# Editing a nanobody against a MIP18 family-like protein

Target, a MIP18 family-like domain-containing protein: MLEVLGNVYDPEIPIDIVNLGLIYGIDIKGGNVRITMTMTAPGCPASTQIAGESKILVEEIPGVENVEIEIVWDPPWDPSKMSDDAQQSMGIF

Starting nanobody: QVQLQESGGGLEQPGGSLRLSCATSGVSSIDYVNGWYRQAPGKQRELVATFLSEDKIRYADFVEGRFTISRDNAKNTVYLQMNGLRPEDTAVYYCHAFAVDSRTGRLYDYWGQGTQVTVSS

This is the structural model for those sequences.
């Protein structure tokens, strides 16, 4: 699941959404997957593109029948949610 | 409200070409993922080609380079150029869009009514 999502990149930040810390939750019940995610800023124009790409890629996983994506803003994203490697590559200490 | 209108389907011979068009209204073109699916009789609807972002396109493996997706953002229109048509391409072709509902944050699918493509054997 997270490996597949690691192929989805933010168009403004050249880091995948897993390392950016955008994935807040994944709930799997049989073939139904629900993903809760956020964006780096409120009103991000790429929100549909990121969510849509995530749904398409996860739906290709064998056994997945339905994928629901929800974008949430609480808790707000901040750079501390990025992985340690991602923070270092962006020069955030 | 997102609305999708397909056109350009029809009957072709094997090896022939068709160009499908999908006009989108109700959202700006930059706020949605837009592409094409198809459904043959007795089969599940399947992805044909879609834009994943402004610069990213995904094609199904069965396309094998025969179809090309393009778009004109000024007209909010997405096209599917279909070359090298085969009888197995016979299906209803649906225009599709994803859009995020700003009130709920949920990603929704939007579908057109479909256009029939028939490739004679």
């Amino acid at each position: 699941m997270l490996e597949v999502l690691g192929n989805v990149y933010d168009p403004e930040i050249p880091i995948d959404i897993v390392n950016l810390g955008l994935i807040y939750g994944i709930d799997i019940k049989g073939g139904n997957v629900r993903i809760t995610m956020t964006m780096t800023a409120p009103g991000c124009p790429a929100s549909t593109q990121i969510a849509g790409e995530s749904k398409i890629l996860v739906e290709e996983i064998p056994g997945v029948e339905n994928v629901e994506i929800e974008i949430v803003w609480d808790p707000p994203w901040d750079p501390s949610k990025m992985s340690d490697d991602a923070q270092q590559s962006m020069g955030i200490f | 409200q997102v609305q999708l209108q397909e056109s350009g389907g029809g009957l072709e011979q094997p090896g022939g070409s068709l160009r499908l068009s999908c006009a989108t209204s109700g959202v700006s073109s930059i706020d949605y993922v837009n592409g094409w699916y198809r459904q043959a009789p007795g089969k599940q609807r399947e992805l044909v080609a879609t834009f994943l972002s402004e610069d990213k396109i995904r094609y199904a493996d069965f396309v094998e380079g025969r179809f090309t997706i393009s778009r004109d953002n000024a007209k909010n229109t997405v096209y599917l150029q279909m070359n090298g048509l085969r009888p197995e391409d016979t299906a209803v072709y649906y225009c599709h869009a994803f859009a995020v509902d700003s009130r709920t944050g949920r990603l929704y699918d939007y579908w057109g009514q479909g256009t029939q493509v028939t490739v004679s054997s």

The site combined a helical stretch of the target, from Ser47 to Glu60, with a strand carrying Ile69, Glu70 and Ile71. The nanobody met it with all three CDR loops. Numbering is sequential along each chain, not by an antibody scheme.

Every structure and binding outcome here was predicted by a model, not measured. Each round edited the best nanobody so far, the template, and was ranked against it.

## Round 1: Y32Q+F98L

We began with Tyr32 in CDR1, which grazed target Thr48, and Phe98 in CDR3, which lay against Gly52, Lys55 and Ile56 on the target helix. The design ranked higher and became the template. Gln32 and Leu98 kept those contacts, while binder Arg106 lost a salt bridge to target Glu68. Leucine may fit the helix more comfortably than a rigid ring, though either edit could have been responsible.

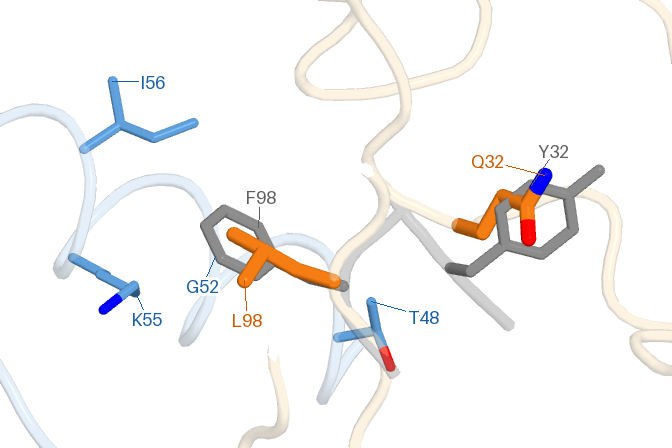
F98L and Y32Q beside target Thr48, Gly52, Lys55 and Ile56, with old side chains gray, new ones orange and target residues blue. Each close-up shows one of several predicted models, with close polar atoms joined by dashes; the text follows the consensus of the predictions, so the two can differ.

## Round 2: L98V+R106P

Leu98 covered that helical patch, and Arg106, further along CDR3, rested on target Glu70. This pair ranked lower. Val98 only brushed target Thr48 and Gly52, Pro106 hardly met the strand, and binder Val100 lost its hold on Thr48. Valine was probably too short, and proline may have bent the loop.

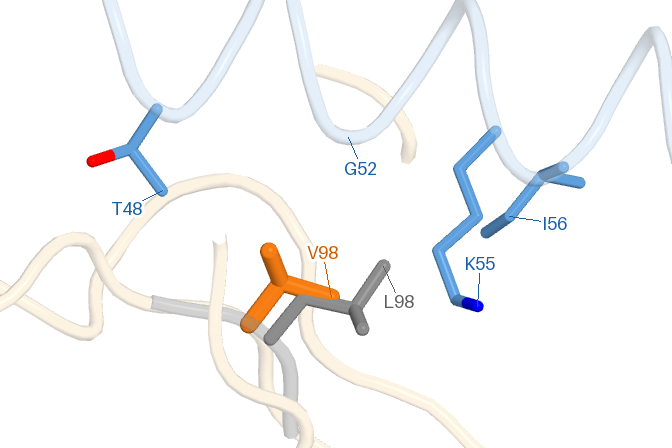
L98V with target Thr48, Gly52, Lys55 and Ile56.

## Round 3: A99V

Ala99 in CDR3 made only glancing contact with target Thr48. With valine there, the design ranked higher and took over as template. The contact stayed just as faint, so it did not explain the gain. Perhaps the branched side chain steadied the loop.

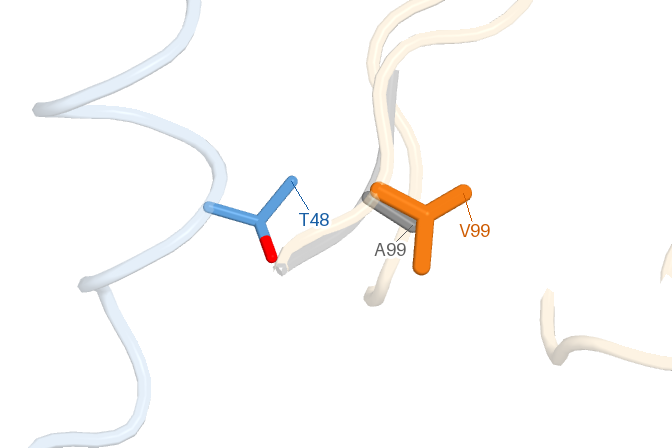
A99V near target Thr48.

## Round 4: V100Q

Next door, Val100 packed against target Thr48 and Ile71 and hydrogen-bonded to Thr48 through its backbone. The variant ranked far lower. Gln100 traded all this for a hydrogen bond to target Ser47, and binder Leu98 slipped off Gly52 and Lys55. This spot between helix and strand apparently preferred nonpolar packing to a long polar side chain.

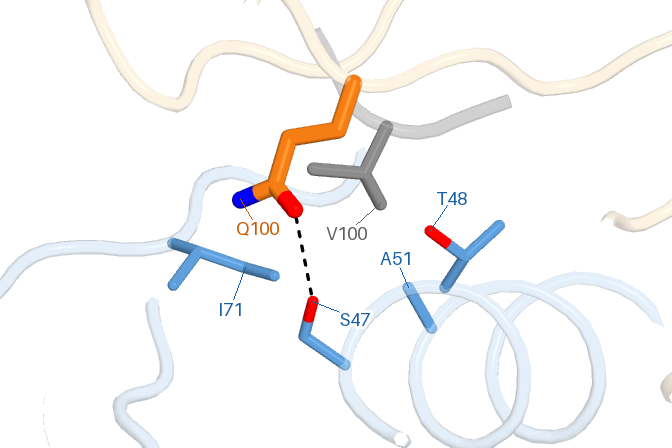
V100Q among target Ser47, Thr48, Ala51 and Ile71.

## Round 5: L98E+L107W

Leu98 sat on the helix, while Leu107 in CDR3 touched target Ala51, Lys55 and Ile69 and paired its backbone with Ile69. Replacing both gave a design that ranked far lower, with no reliable placement on the target. Burying a charge at 98 or crowding 107 with tryptophan could each have been costly.

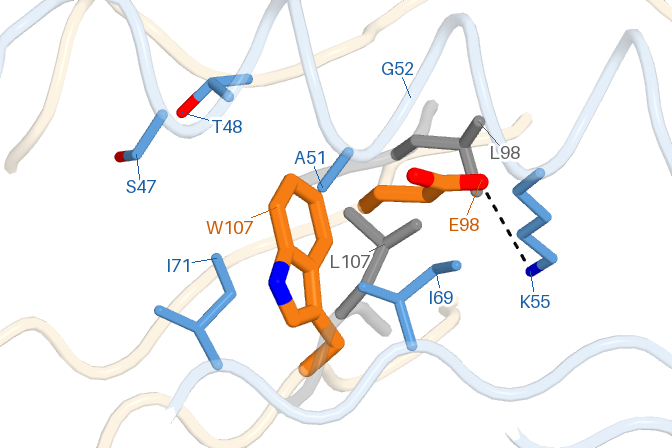
L107W and L98E around target Ala51, Gly52, Lys55 and Ile69.

## Round 6: V99P+R106I+D109E

In CDR3, Val99 skimmed target Thr48, Arg106 leaned on Glu70, and Asp109 formed a salt bridge with Lys55. The result ranked far lower, and the model could not settle on a bound arrangement. Glutamate preserved the charge, so I would suspect proline's constraint on the backbone, although no edit was isolated.

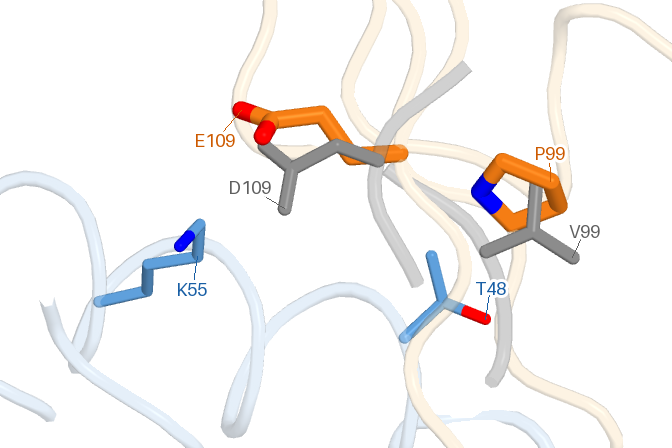
D109E and V99P with target Thr48 and Lys55.

## Round 7: D31A+L98F

Asp31 in CDR1 lightly touched target Thr48, and Leu98 lay on the helix. The combination ranked far lower. Ala31 had no lasting contact, while the restored Phe98 met the same Gly52, Lys55 and Ile56 as leucine. The contacts offered little explanation for so large a drop.

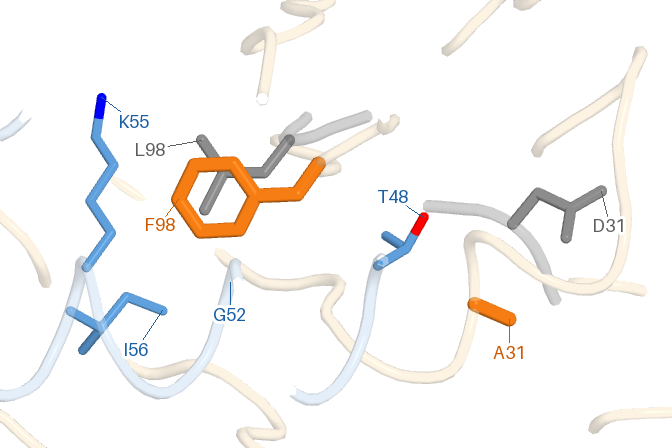
L98F and D31A beside target Thr48, Gly52, Lys55 and Ile56.

## Round 8: V33L

Val33 in CDR1 packed against target Thr48. Lengthening it left the ranking about level, and the template stayed. Leu33 reached target Gly52 instead, seemingly exchanging one modest contact for another.

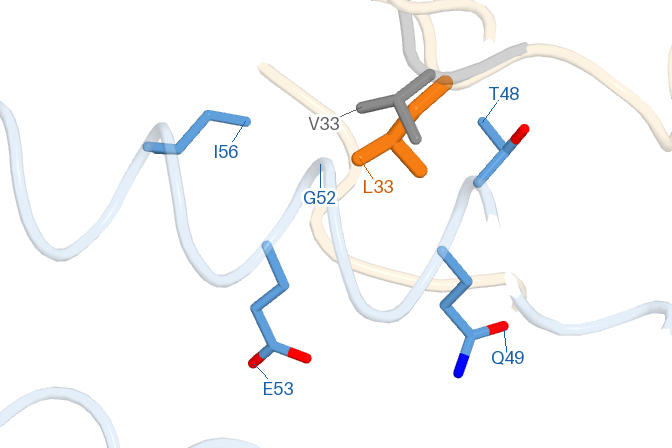
V33L facing target Thr48, Gln49, Gly52, Glu53 and Ile56.

## Round 9: L52D+S53P+T104N

In CDR2, Leu52 lay against target Glu53 and Ile56, and Ser53 against Gln49. Thr104 in CDR3 grazed target Glu70 and Ile71. Together the edits ranked far lower. Pro53 and Asn104 kept their predecessors' contacts, but Asp52 shifted to Gln49 and put its negative charge near target Glu53. Repulsion in place of nonpolar packing was a likely cause.

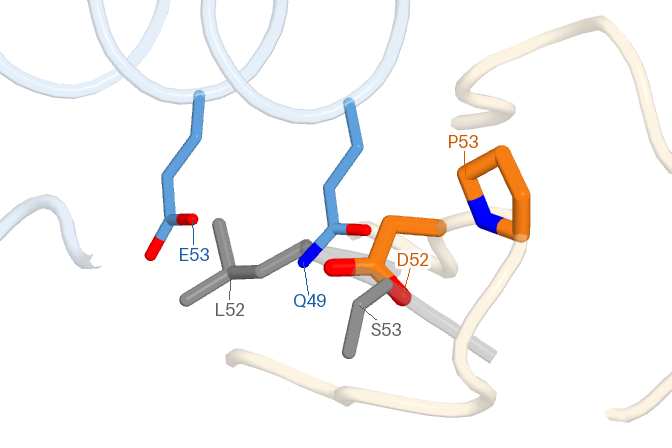
L52D and S53P by target Gln49 and Glu53, with the old binder laid onto the new pose.

## Round 10: L52S+G105L+R106Y

Leu52 again started on target Glu53 and Ile56. In CDR3, Gly105 paired its backbone with target Ile71, and Arg106 touched Glu70. This design ranked lower. Leu105 kept the pairing and added packing on Ile71 and Trp73, and Tyr106 stayed on Glu70, but Ser52 scarcely reached the helix. Losing the bulk of Leu52 may have outweighed the additions.

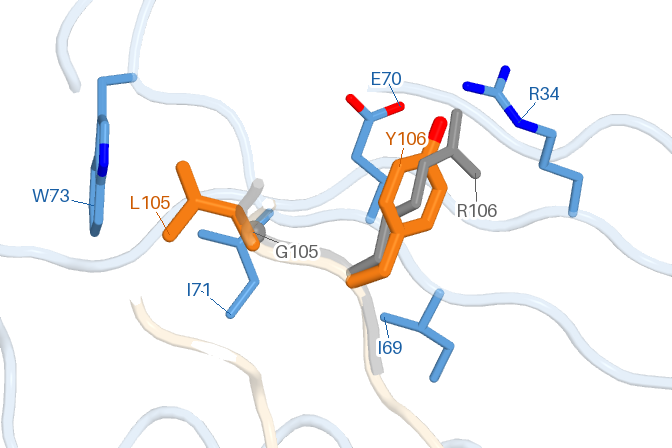
G105L and R106Y along target Arg34, Ile69, Glu70, Ile71 and Trp73.

## Round 11: S29P+V100I+Y108L

Neither Ser29 in CDR1 nor Tyr108 in CDR3 had a steady target contact, whereas Val100 engaged Thr48 and Ile71. The variant ranked higher, making it the new template. Ile100 packed on target Ser47 and Thr48 without the backbone hydrogen bond, and binder Leu52 and Leu98 came off Ile56. Pro29 and Leu108 stayed clear of the target. Isoleucine may have fitted better, or the other edits may have helped shape the loops.

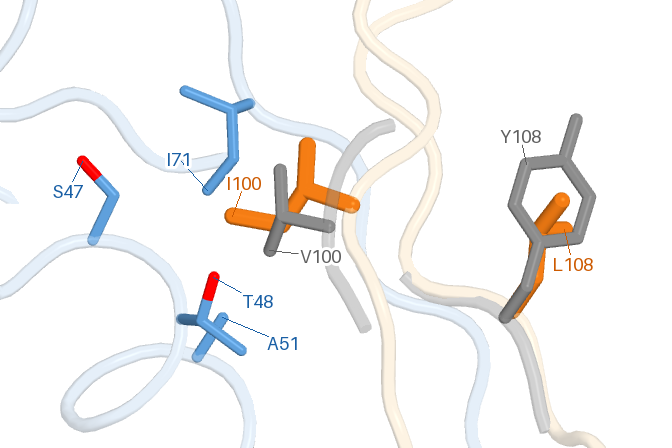
V100I and Y108L with target Ser47, Thr48, Ala51 and Ile71.

## Round 12: Q32E+D109N

Gln32 brushed target Thr48, and Asp109 held its salt bridge to Lys55. Swapping amide and acid at both positions produced a design that ranked lower. Glu32 had no steady contact, and neutral Asn109 barely reached Lys55. The missing charge pair was the simplest explanation.

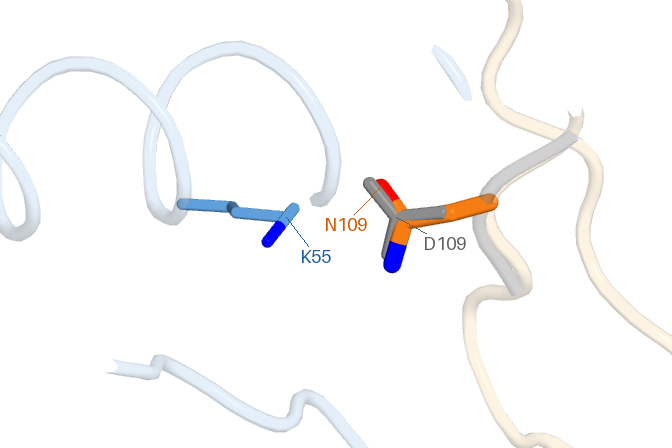
D109N opposite target Lys55.

## Round 13: L98V+T104I+L107T

Leu98 now covered target Gly52 and Lys55, Thr104 skimmed the strand, and Leu107 spanned Ala51, Lys55 and Ile69. The edited nanobody ranked far lower. Val98 kept only Lys55, and Ile104 remained marginal. Thr107 held Ile69 and added a hydrogen bond to its backbone, but let go of the helix. Shortening both leucines probably left the interface underfilled.

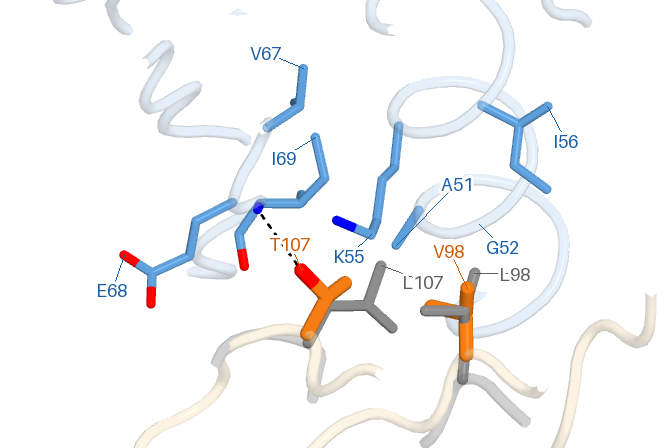
L107T and L98V near target Ala51, Gly52, Lys55 and Ile69.

## Round 14: G105L

Gly105, backbone-paired with target Ile71, was now changed alone. The design ranked about the same, so glycine stayed. Leu105 preserved the pairing and packed on Ile71, suggesting room for a side chain but little reward. That also made it a less likely culprit in round 10.

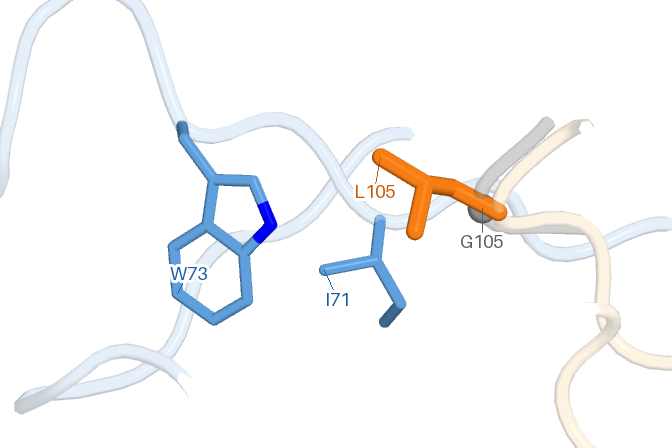
G105L next to target Ile71 and Trp73.

## Round 15: D31H+D109W

Asp31 lay at the fringe by target Thr48, and Asp109 was paired with Lys55. With rings replacing both acids, the design ranked far lower and had no dependable pose. Tryptophan could not supply the salt bridge and may have crowded the helix, though His31 could have contributed.

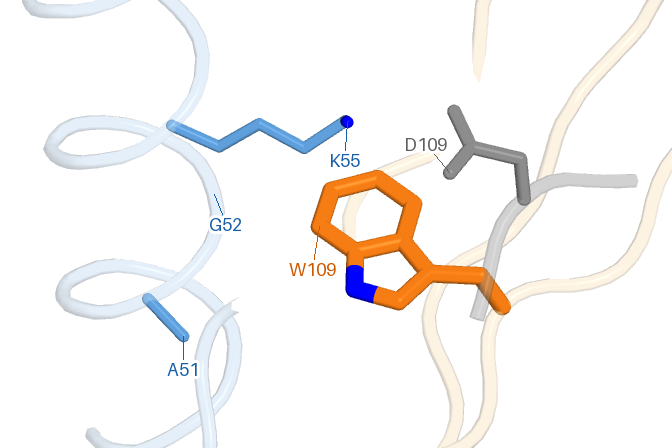
D109W with target Ala51, Gly52 and Lys55.

## Round 16: D31A+I100V+S102L

Asp31 grazed target Thr48, Ile100 packed on Ser47 and Thr48, and Ser102 in CDR3 had no regular partner. This set ranked lower. Val100 recovered its earlier contacts with Thr48 and Ile71, while Ala31 and Leu102 made no steady ones. The contacts left the decline unexplained, but every design lacking Asp31 had lost ground, hinting at an indirect role.

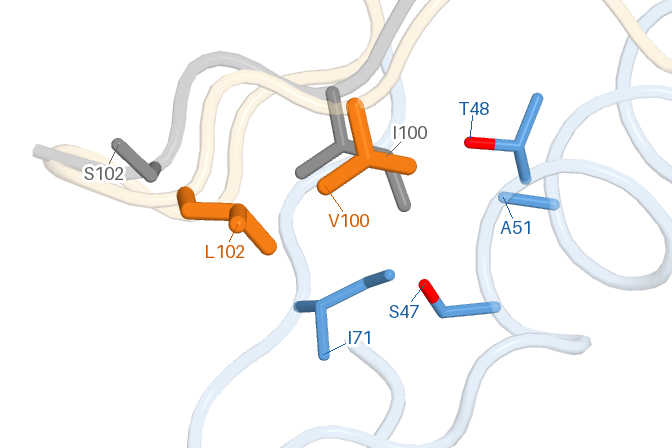
I100V and S102L with target Ser47, Thr48, Ala51 and Ile71.

## Round 17: I100S+R106F

Ile100 rested on target Ser47 and Thr48, while Arg106 touched Glu70 but sat near the like charge of target Arg34. The pair ranked lower. Phe106 removed that repulsion and packed on Glu68 and Glu70, and Ser100 hydrogen-bonded to Thr48. As with glutamine, a polar bond at 100 seemed a poor trade for packing.

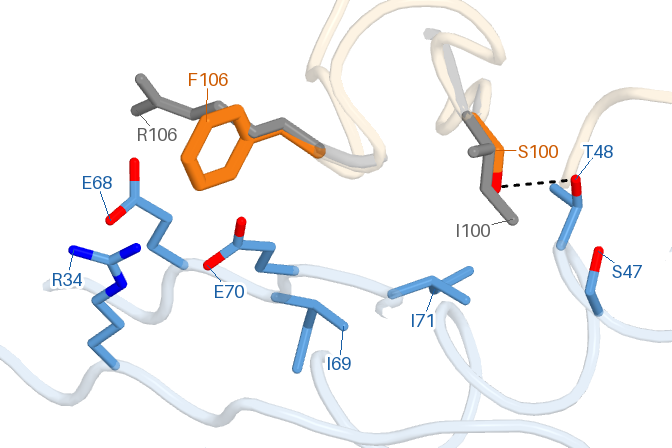
R106F and I100S among target Arg34, Ser47, Thr48, Glu68 and Glu70.

## Round 18: R58P+L107Y

Arg58 in CDR2 formed a salt bridge with target Glu60, and Leu107 linked helix and strand. The design ranked lower. Pro58 touched target Ile56 but gave up the bridge. Tyr107 kept the backbone pairing and reached across to hydrogen-bond with target Ser47 and Thr48, while binder Ile100 lost its packing there. The ring may simply have displaced a useful neighbor.

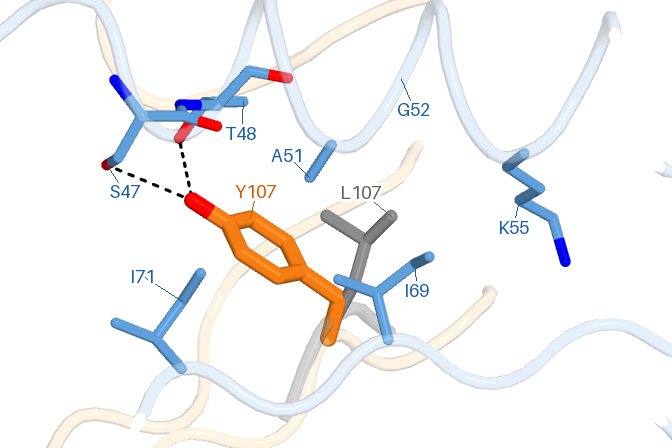
L107Y amid target Ser47, Thr48, Ala51, Ile69 and Ile71.

## Round 19: L98F+D109N

Leu98 lay on target Gly52 and Lys55, with Asp109 bridging to the same lysine. This variant ranked lower. Phe98 added contact with target Ile56, but Asn109 only brushed Lys55. Echoing round 12, the lost salt bridge was a plausible cause.

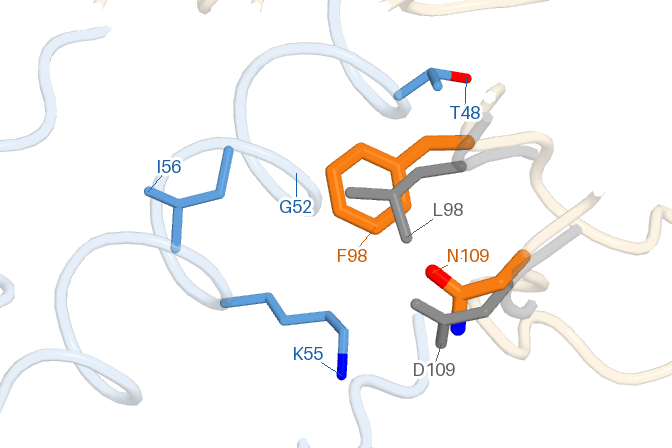
L98F and D109N by target Thr48, Gly52, Lys55 and Ile56.

## What this target wants

The best design came from round 11 and carried S29P+Y32Q+F98L+A99V+V100I+Y108L. It ranked far higher than the start, with moderate confidence in its predicted interface.

Its sequence: QVQLQESGGGLEQPGGSLRLSCATSGVSPIDQVNGWYRQAPGKQRELVATFLSEDKIRYADFVEGRFTISRDNAKNTVYLQMNGLRPEDTAVYYCHALVIDSRTGRLLDYWGQGTQVTVSS

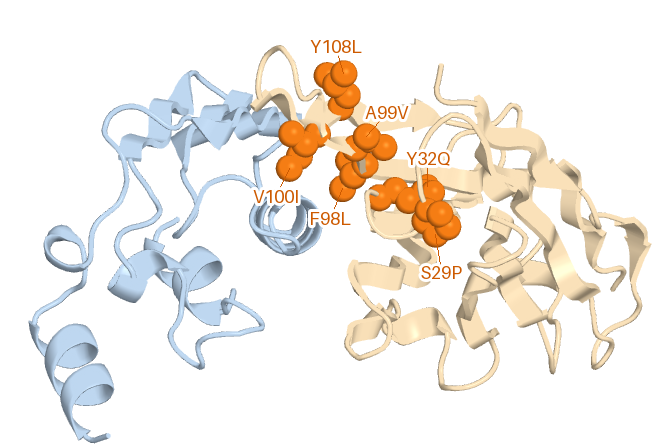
The final complex, with the target pale blue, the binder pale orange and side chains that differ from the start as orange spheres.

The predictions favored aliphatic CDR3 side chains fitted to the target helix: Leu98 on Gly52 and Lys55, Ile100 on Ser47 and Thr48, and Leu107 reaching from Ala51 to Ile69. Binder positions 105 and 107 paired their backbones with the target strand. Val99 helped without a new contact, and was the only gain traced to a single edit.

Around that core, the favored designs kept binder Val33 on target Thr48 and nonpolar Leu52 on Glu53. They also matched charges, with binder Asp109, Lys56 and Arg58 facing target Lys55, Glu53 and Glu60, respectively.

The predictions argued against polar residues at binder position 100, an acid at 52, shorter or aromatic replacements for Leu98 and Leu107, prolines at 99 or 106, and removing Asp31 or Asp109. Most of these warnings came from combined edits and remained inferences. Extra bulk at 33 or 105 bought nothing, so fit appeared to matter more than added contact.